Target, bacterial large ribosomal subunit protein uL23 (residues unprefixed): MKLSHPYHVIKVPILSEESTIQTESKNKYTFKVDTRANKKQIREAIEQLFKDVTVVSVNTMNYKGKRSGSRGIGRPGRRADWKKAIITLQQGDTIDLI

Starting antibody Fv (heavy chain H: and light chain L:, each numbered sequentially): VH: QITLKESGPTLVKPTQTLTLTCTFSGFSLSDTGGKDSWIRQPPGKALEWLASISWNDKKYNNPSLKSRLTVTKDTSKNQVVLTMTNMDPVDTATYYCARTEIDVGLFQFFSIWGQGTLVTVSS VL: DIQMTQSPSSLSTSVGDRVTITCRASQDIKLQLAWYQQKPGKAPKLLIYAASMRQSGVASRFSGSGSGTDFTFTISSLQPEDVATYFCQQASKRPWTFGQGTKLEIK

Co-folded model of the target and the binder:
């Protein structure tokens, strides 16, 4: 799968108490990513977007979208599936997230 | 849906402290994510970033203004507050609050702006 | 601090014309650049982020390109409502800095 822009691969940071602890203690950064992106594409996108960082590992998890039902329309709608990536950076490298 | 509105004095004398308030509607500051900023624009000049505060209360000031700036957040009032000490006529500008929404991306881009408030500093 | 230099400082052209505005960063900012439109008496409006990503609700005639130090903003066919000042902004290194602006007028 060919993806045209790094922002099409790396969509948004996932900011929670758990992900913040992982950033502070393990230098890990969590993002929502394109469901079609593989680990190599995710690594390349991160290194394209952020200055002077080296990605040591990428872990991905796929999540099924929840059903979003409306009985007034006939059949229930469905939220999109989504993919999570946890990026481990080389020691000393950091990303300043919003 | 989300709106920001700046409020505070429009005229300040030199050496006085300016306090500006940004009030949020359509969004709760207690929610996770995002970063809120103060940006000013002197008449006819470029925008200048002043300070930011993140959802988890991390604060950033423009180093060119040193310790003159304090940014705080009051989630109970849904407000972000800028305090700027020792005002001078060169600080005359329109002051904006702005929000970087998590959906616009990974970097500090200012996706939502208040209408701005002109602050004139003169004796 | 990263300086952002825009060219031209002002531009007068006709409805339907293609408009090109450039922005140069004093150091490599990769893709970390936004373009804003500001009409007189109004706050800036974000048009383009990450060099080439169009913000939701922004007309398709607006586009951006470039990376590193040289960036271009284009209006493919100028409309009367596009009269404004346009600014670039870098998001690579604090303090976040803005270009001085390009004032766009219609002949």
């Amino acid at each position: 799968m060919k993806l045209s822009h790094p922002y099409h691969v790396i969509k948004v940071p996932i900011l929670s108490e758990e992900s913040t602890i992982q950033t502070e203690s393990k230098n890990k950064y969590t993002f929502k990513v394109d469901t079609r992106a593989n680990k190599k594409q995710i690594r390349e996108a991160i290194e394209q977007l952020f200055k002077d960082v080296t990605v040591v590992s990428v872990n991905t998890m796929n999540y099924k979208g929840k059903r979003s039902g409306s009985r007034g329309i006939g059949r229930p709608g469905r939220r999109a599936d989504w993919k999570k990536a946890i990026i481990t950076l080389q020691q000393g490298d950091t990303i300043d997230l919003i | 849906q989300i709106t920001l509105k700046e409020s505070g004095p429009t005229l300040v004398k030199p050496t006085q402290t300016l306090t500006l308030t940004c009030t949020f509607s359509g969004f709760s500051l207690s929610d996770t994510g995002g970063k809120d900023s103060w940006i000013r624009q002197p008449p006819g000049k470029a925008l200048e970033w002043l300070a930011s505060i993140s959802w988890n209360d991390k604060k950033y000031n423009n180093p060119s203004l040193k310790s003159r700036l304090t940014v705080t957040k009051d989630t109970s009032k849904n407000q972000v507050v800028l305090t700027m000490t020792n005002m001078d006529p060169v600080d005359t500008a329109t002051y904006y609050c702005a929000r970087t929404e998590i959906d616009v991306g990974l970097f500090q881009f200012f996706s939502i702006w208040g209408q701005g408030t002109l602050v004139t500093v003169s004796s | 601090d990263i300086q952002m230099t825009q060219s031209p400082s002002s531009l007068s052209t006709s409805v339907g014309d293609r408009v090109t505005i450039t922005c140069r960063a004093s150091q490599d900012i990769k893709l970390q650049l936004a373009w804003y439109q500001q009409k007189p008496g109004k706050a800036p409006k974000l048009l383009i982020y990450a060099a080439s990503m169009r913000q939701s609700g922004v007309a398709s005639r607006f586009s951006g390109s470039g990376s590193g130090t040289d960036f271009t903003f284009t209006i493919s066919s100028l409309q009367p409502e596009d009269v404004a000042t346009y600014f670039c902004q870098q998001a690579s290194k604090r303090p976040w800095t803005f270009g001085q602006g390009t004032k766009l007028e219609i002949k």

All structures and outcomes here were predicted by computation, and none was measured.

## Mutant 1

In H:N56E + H:F107R + L:K93D, only H:F107 in CDR-H3 had held steady contacts, against Y7, L49 and F50. Predicted affinity was lower than for the starting baseline. H:R107 kept only F50, and neighbouring H:L106 lost Y7, I10 and F31, although L:D93 formed a salt bridge with K51. Placing a charge in a hydrophobic patch may have outweighed that gain.

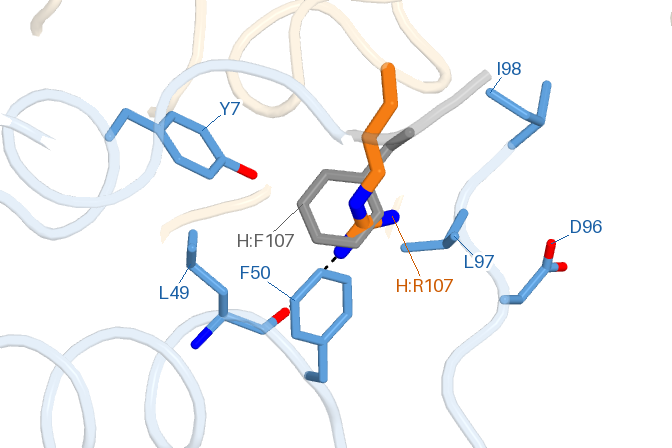
H:F107R near Y7, L49 and F50, with the old side chain gray, the new one orange and target residues blue. These views use one predicted model apiece and draw its polar contacts as dashes; the text counts only contacts that most of the models share.

## Mutant 2

H:G34T added a side chain at a CDR-H1 position with no steady target contact. Predicted affinity was essentially unchanged, and the baseline stayed. The threonine only grazed I98, probably too lightly to matter.

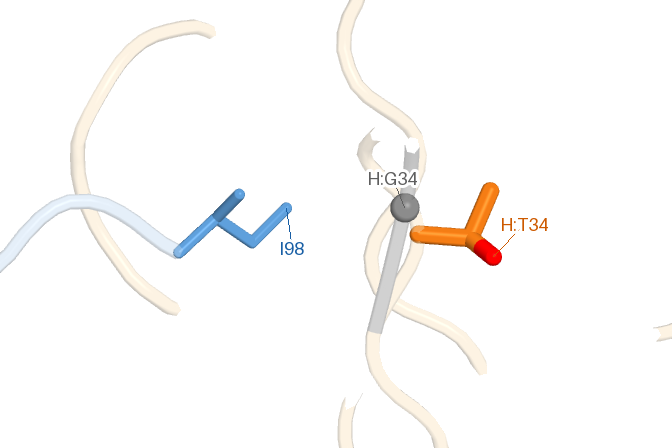
H:G34T beside target I98.

## Mutant 3

H:T32Y + H:F107R replaced a CDR-H1 threonine that brushed L15 and the phenylalanine lying against Y7, L49 and F50. The pair was predicted to impair binding severely. No reliable pose emerged, so contacts could not explain the result, though the arginine was again a suspect.

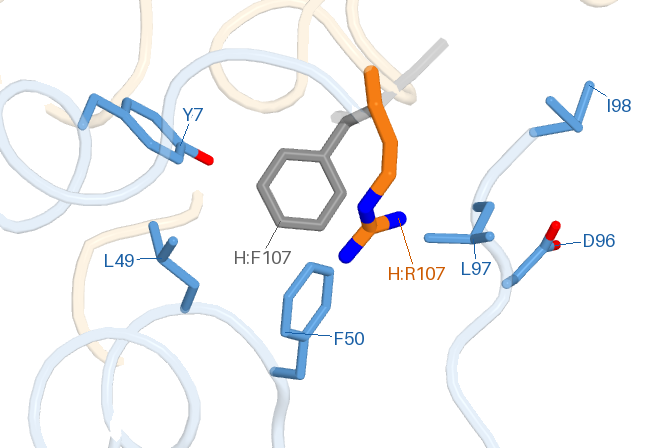
H:F107R with target Y7, L49, F50 and D96 to I98.

## Mutant 4

H:S30T + H:T32Y + L:K93D changed residues that had offered little beyond the light touch of H:T32 on L15. The modelled interaction got stronger, and this mutant became the baseline.

H:Y32 lay across L15, S16 and E17, L:D93 in CDR-L3 paired with K51, and H:T30 made no steady contact. H:K35 and H:Y60 also picked up D96. The broad aromatic ring and the complementary charge plausibly helped, but neither was isolated. Both had appeared in weaker mutants alongside H:F107R, which pointed further toward the arginine.

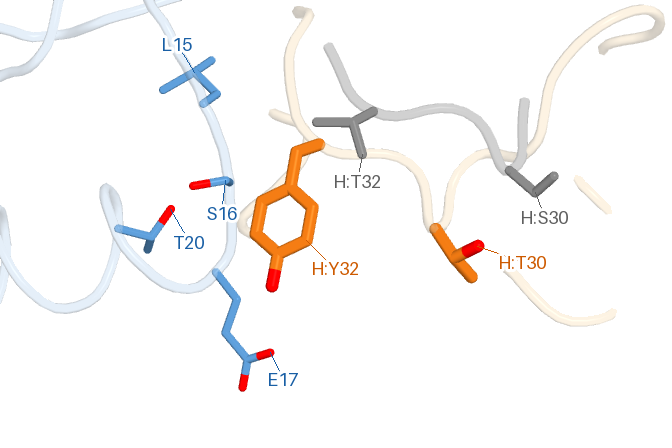
H:T32Y and H:S30T with target L15, S16, E17 and T20.

## Mutant 5

H:W55Y + H:F107S + L:A50I altered the CDR-H2 tryptophan on L15 and T20, the phenylalanine on Y7, L49 and F50, and the CDR-L2 alanine on Y7. The combination was expected to reduce affinity. The pose shifted: H:Y55 met L15 and I98, H:S107 only skimmed L97, and L:I50 rested on H5. A small polar serine probably covered the hydrophobic patch poorly, though any of the mutations could have moved the binder.

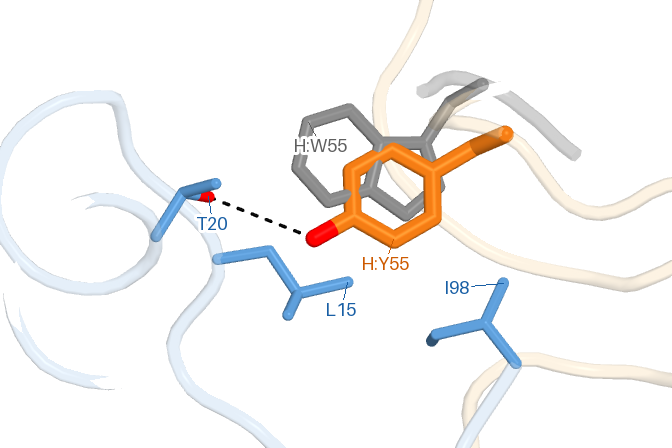
H:W55Y with target L15, T20 and I98.

## Mutant 6

Before H:G33Y + L:L31Q + L:R94H, the glycine had grazed L15 and I98, the leucine had covered H5 and P6, and the arginine had formed a salt bridge with D96. Predicted affinity was far lower. The complex could not be placed with confidence, so lost packing and lost charge pairing remained only possible causes.

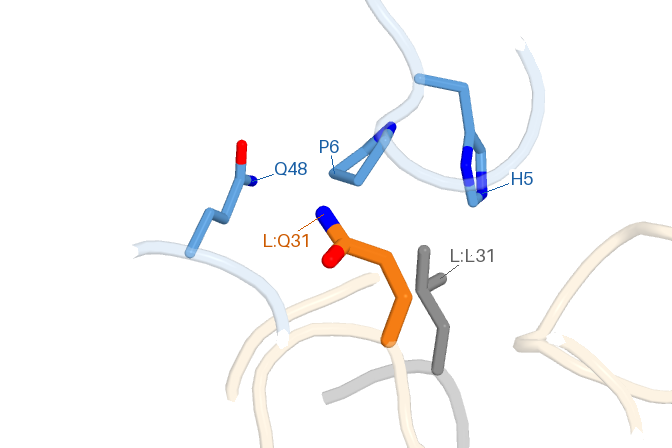
L:L31Q with target H5, P6 and Q48.

## Mutant 7

H:D103T + H:Q108P changed CDR-H3 residues that lightly touched V12 and I98, respectively. The pair was predicted to improve binding and was carried forward.

The new side chains made equally faint contact. Elsewhere, H:I102 gained I98, and L:D28 and L:K30 regained K51, while the H:K35 salt bridge and some H:L106 packing disappeared. These trades gave no clear explanation. Proline restricts the backbone and may have favoured a useful loop shape, or removing the aspartate's charge may have helped.

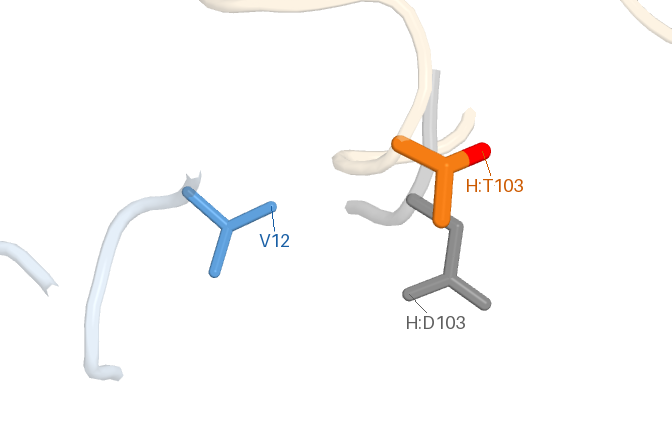
H:D103T beside target V12.

## Mutant 8

H:N56E + H:T100I + H:F107R replaced an asparagine without steady contacts, a CDR-H3 threonine against I98, and the phenylalanine, now on L49 and F50. The modelled interaction got much weaker. H:I100 lost I98, and H:E56 scarcely reached T20. H:R107 kept F50 and hydrogen-bonded to the D96 backbone, which apparently did not repay the lost packing.

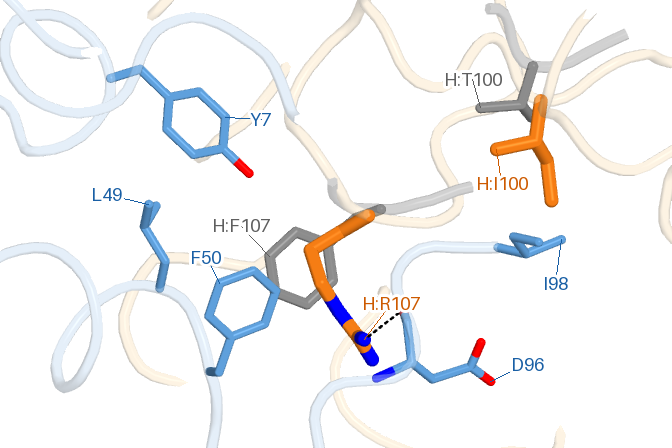
H:F107R and H:T100I with target Y7, L49, F50, D96 and I98.

## Mutant 9

H:D36V + H:N56E + H:F107R combined mutations at two positions lacking steady contacts with replacement of the ring on L49 and F50. This set was expected to reduce affinity sharply. H:R107 again traded L49 for the D96 backbone, while H:W55 lost L15 and H:K58 lost its salt bridge to D96. Neither H:V36 nor H:E56 engaged the target. The arginine remained the likeliest cause, though indirect effects of the others were possible.

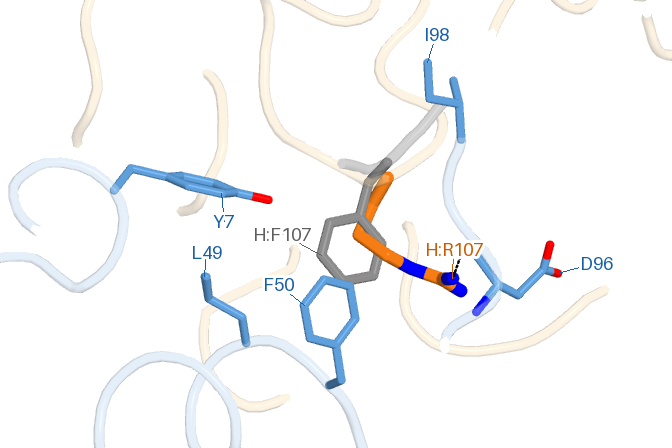
H:F107R with target Y7, L49, F50, D96 and I98.

## Mutant 10

H:W55I + H:L106D + H:F107W changed well-connected residues. H:W55 had touched L15 and T20, and H:F107 had touched L49 and F50. H:L106 had nestled among P13, F31 and F50, its backbone bonded to Y7. Predicted affinity fell steeply.

H:D106 kept F50 and made a backbone hydrogen bond with L49, but left P13 and F31. H:I55 moved to I98, and H:W107 lay on Y7 and L49. A carboxylate probably suited the leucine's nonpolar site badly, although its effect was not separated from the rest.

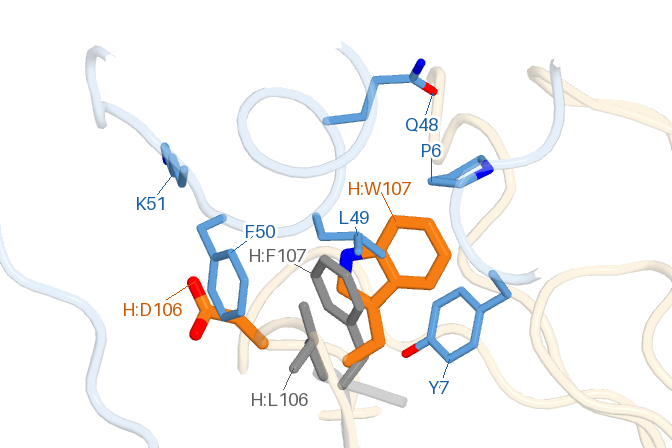
H:L106D and H:F107W near target Y7, L49 and F50, with the old binder laid onto the new pose.

## Mutant 11

In H:G34I + H:G105A + L:D28S, the original H:G34 and L:D28 had bonded through their backbones to I98 and K51, respectively, while H:G105 had brushed Y7 and I98. The modelled interaction was about as strong as before, and the mutations were not kept. H:I34 leaned on I98, and H:Y32 slid to V12 and P13. L:S28 preserved the K51 bond, as suited a contact made by the backbone. Gains and losses seemed to cancel.

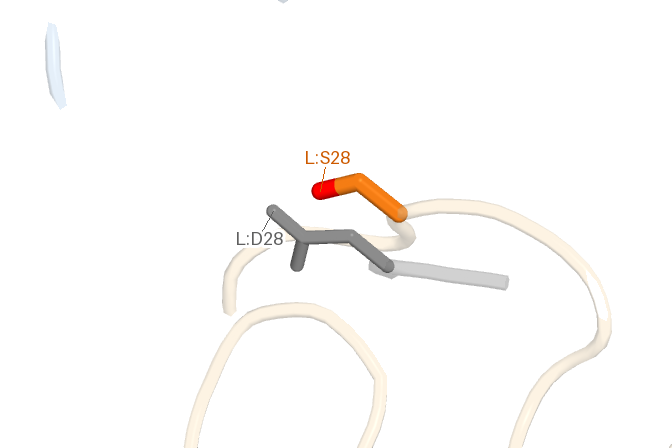
L:D28S, with no target residue near enough to draw.

## Mutant 12

H:G34T + H:T103D replaced the glycine bonded to the I98 backbone and restored aspartate where threonine had grazed V12. The pair was predicted to impair binding. H:T34 lost that bond, H:D103 had no steady contact, and H:Y32 lost S16 and E17. The earlier neutrality of H:G34T suggested the reversion was responsible, but the glycine had made no such bond in that background.

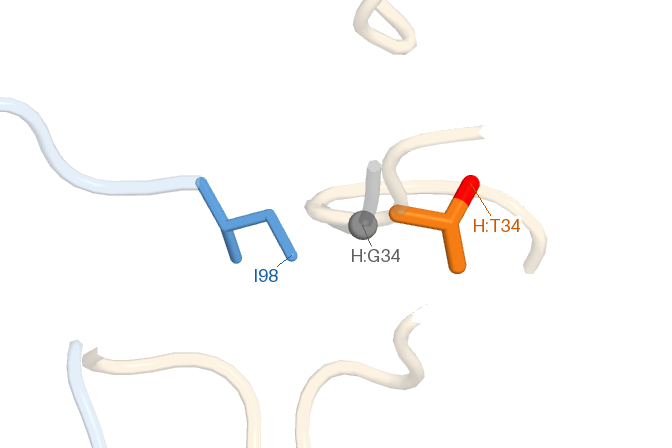
H:G34T next to target I98.

## Mutant 13

H:F107V alone put a smaller, branched side chain in place of the ring on L49 and F50. Predicted affinity was higher, and the mutation joined the baseline.

H:V107 kept only F50, but H:L106 gained Y7 and L97, and H:P108 settled against I98. H:Y32 lost E17, and H:K58 lost D96. Valine may have let the neighbouring loop residues seat better while keeping the site nonpolar, a combination that arginine, serine and tryptophan would not offer.

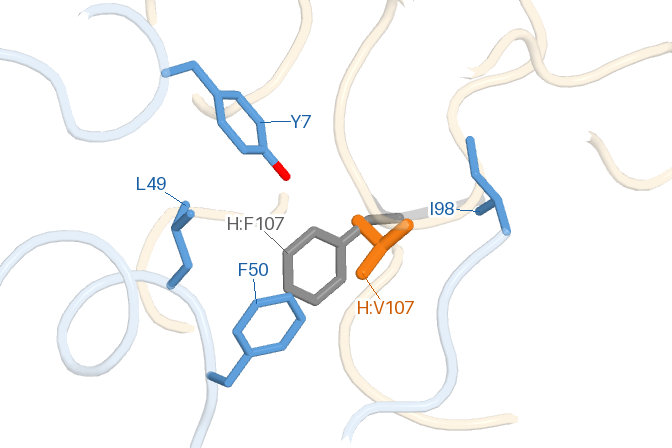
H:F107V with target Y7, L49, F50 and I98.

## Mutant 14

H:F109L + L:Q32S changed a CDR-H3 phenylalanine at the edge of Y7 and a CDR-L1 glutamine hydrogen-bonded to the L49 backbone. The pair was expected to reduce affinity greatly. Neither replacement held a steady contact, and the recently gained packing on L97 and I98 vanished. Serine was probably too short to make the glutamine's bond, and the phenylalanine may have supported its loop.

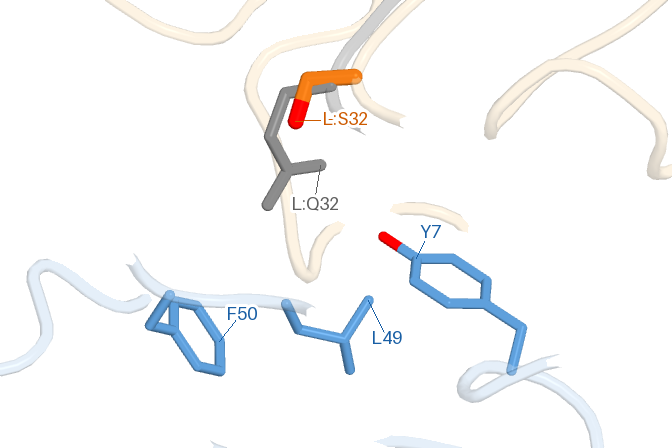
L:Q32S with target Y7, L49 and F50.

## Mutant 15

H:G34A + L:A50V + L:R94L altered a glycine now just brushing I98, an alanine resting on Y7 with its backbone bonded to H5, and the arginine paired with D96. The modelled interaction became far weaker. H:A34 changed little locally and L:V50 added packing on H5, but L:L94 lost contact with the target. The missing salt bridge was a plausible cause, even though H:K58 regained D96; extra bulk at L:50 may also have contributed.

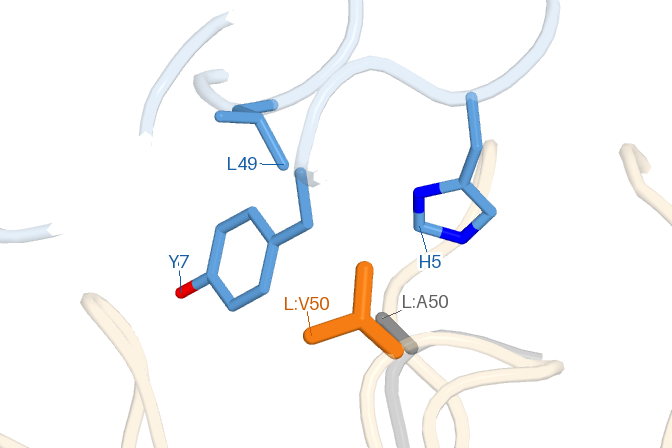
L:A50V with target H5, Y7 and L49.

## Mutant 16

L:A50Y alone enlarged the alanine beside H5 and Y7. It was predicted to impair binding and was dropped. The tyrosine kept the alanine's contacts and added packing on H5 and L49. However, H:L106 lost L97 and its backbone bond to Y7, which bonded to H:T103 and H:G105 instead. The larger ring seemed to gain local contact at the cost of rearranging the CDR-H3 interface.

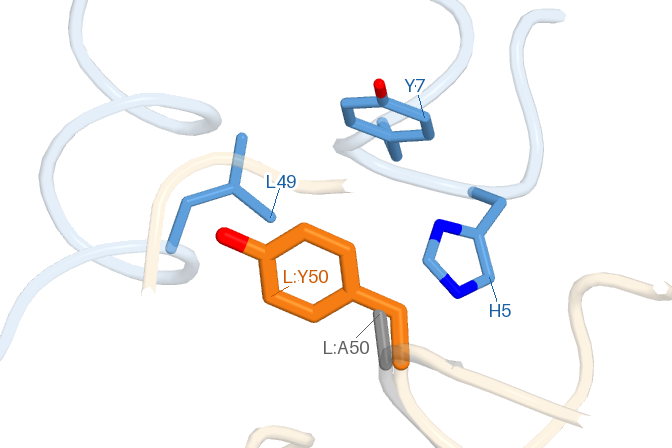
L:A50Y with target H5, Y7 and L49.

## Final design

Mutant 13 was the best overall, carrying H:S30T + H:T32Y + H:D103T + H:F107V + H:Q108P + L:K93D. Its predicted affinity was far higher than that of the start, and its interface was modelled with moderate confidence.

Final sequence: VH: QITLKESGPTLVKPTQTLTLTCTFSGFSLTDYGGKDSWIRQPPGKALEWLASISWNDKKYNNPSLKSRLTVTKDTSKNQVVLTMTNMDPVDTATYYCARTEITVGLVPFFSIWGQGTLVTVSS VL: DIQMTQSPSSLSTSVGDRVTITCRASQDIKLQLAWYQQKPGKAPKLLIYAASMRQSGVASRFSGSGSGTDFTFTISSLQPEDVATYFCQQASDRPWTFGQGTKLEIK

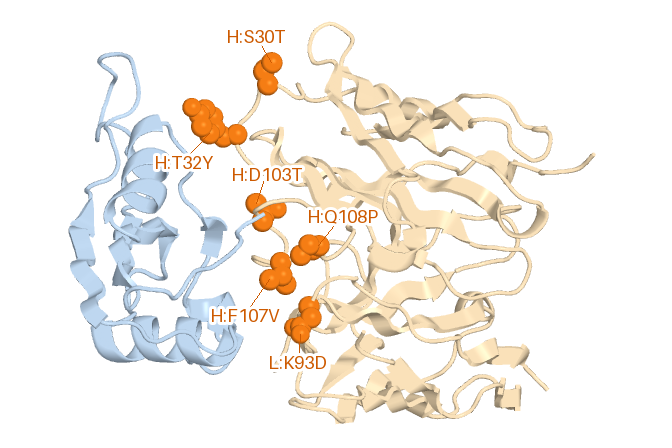
The final complex, with the target pale blue, the binder pale orange and side chains that differ from the start as orange spheres.

## What the predictions favoured

The predictions favoured a nonpolar CDR-H3 core: leucine at H:106 against Y7, P13, F31, F50 and L97, compact valine at H:107 on F50, and H:I102 and H:P108 on I98. Aromatic residues at H:32 and H:55 covered L15, while L:L31, L:Y49, L:M53 and a small L:A50 lined the stretch from H5 to H8.

Around that core, the preferred designs offered polar partners: an acid at L:93 for K51, basic L:R94 and H:K35 plus H:Y60 for D96, and glutamine at L:32 for the L49 backbone.

The predictions disfavoured bulk at L:50. With less certainty, because the mutations came in combinations, they also disfavoured charge at H:106 or H:107 and replacement of H:W55, L:Q32 or L:R94. Overall, they appeared to reward side chains that let CDR-H3 seat well, even when those side chains touched less of the target themselves.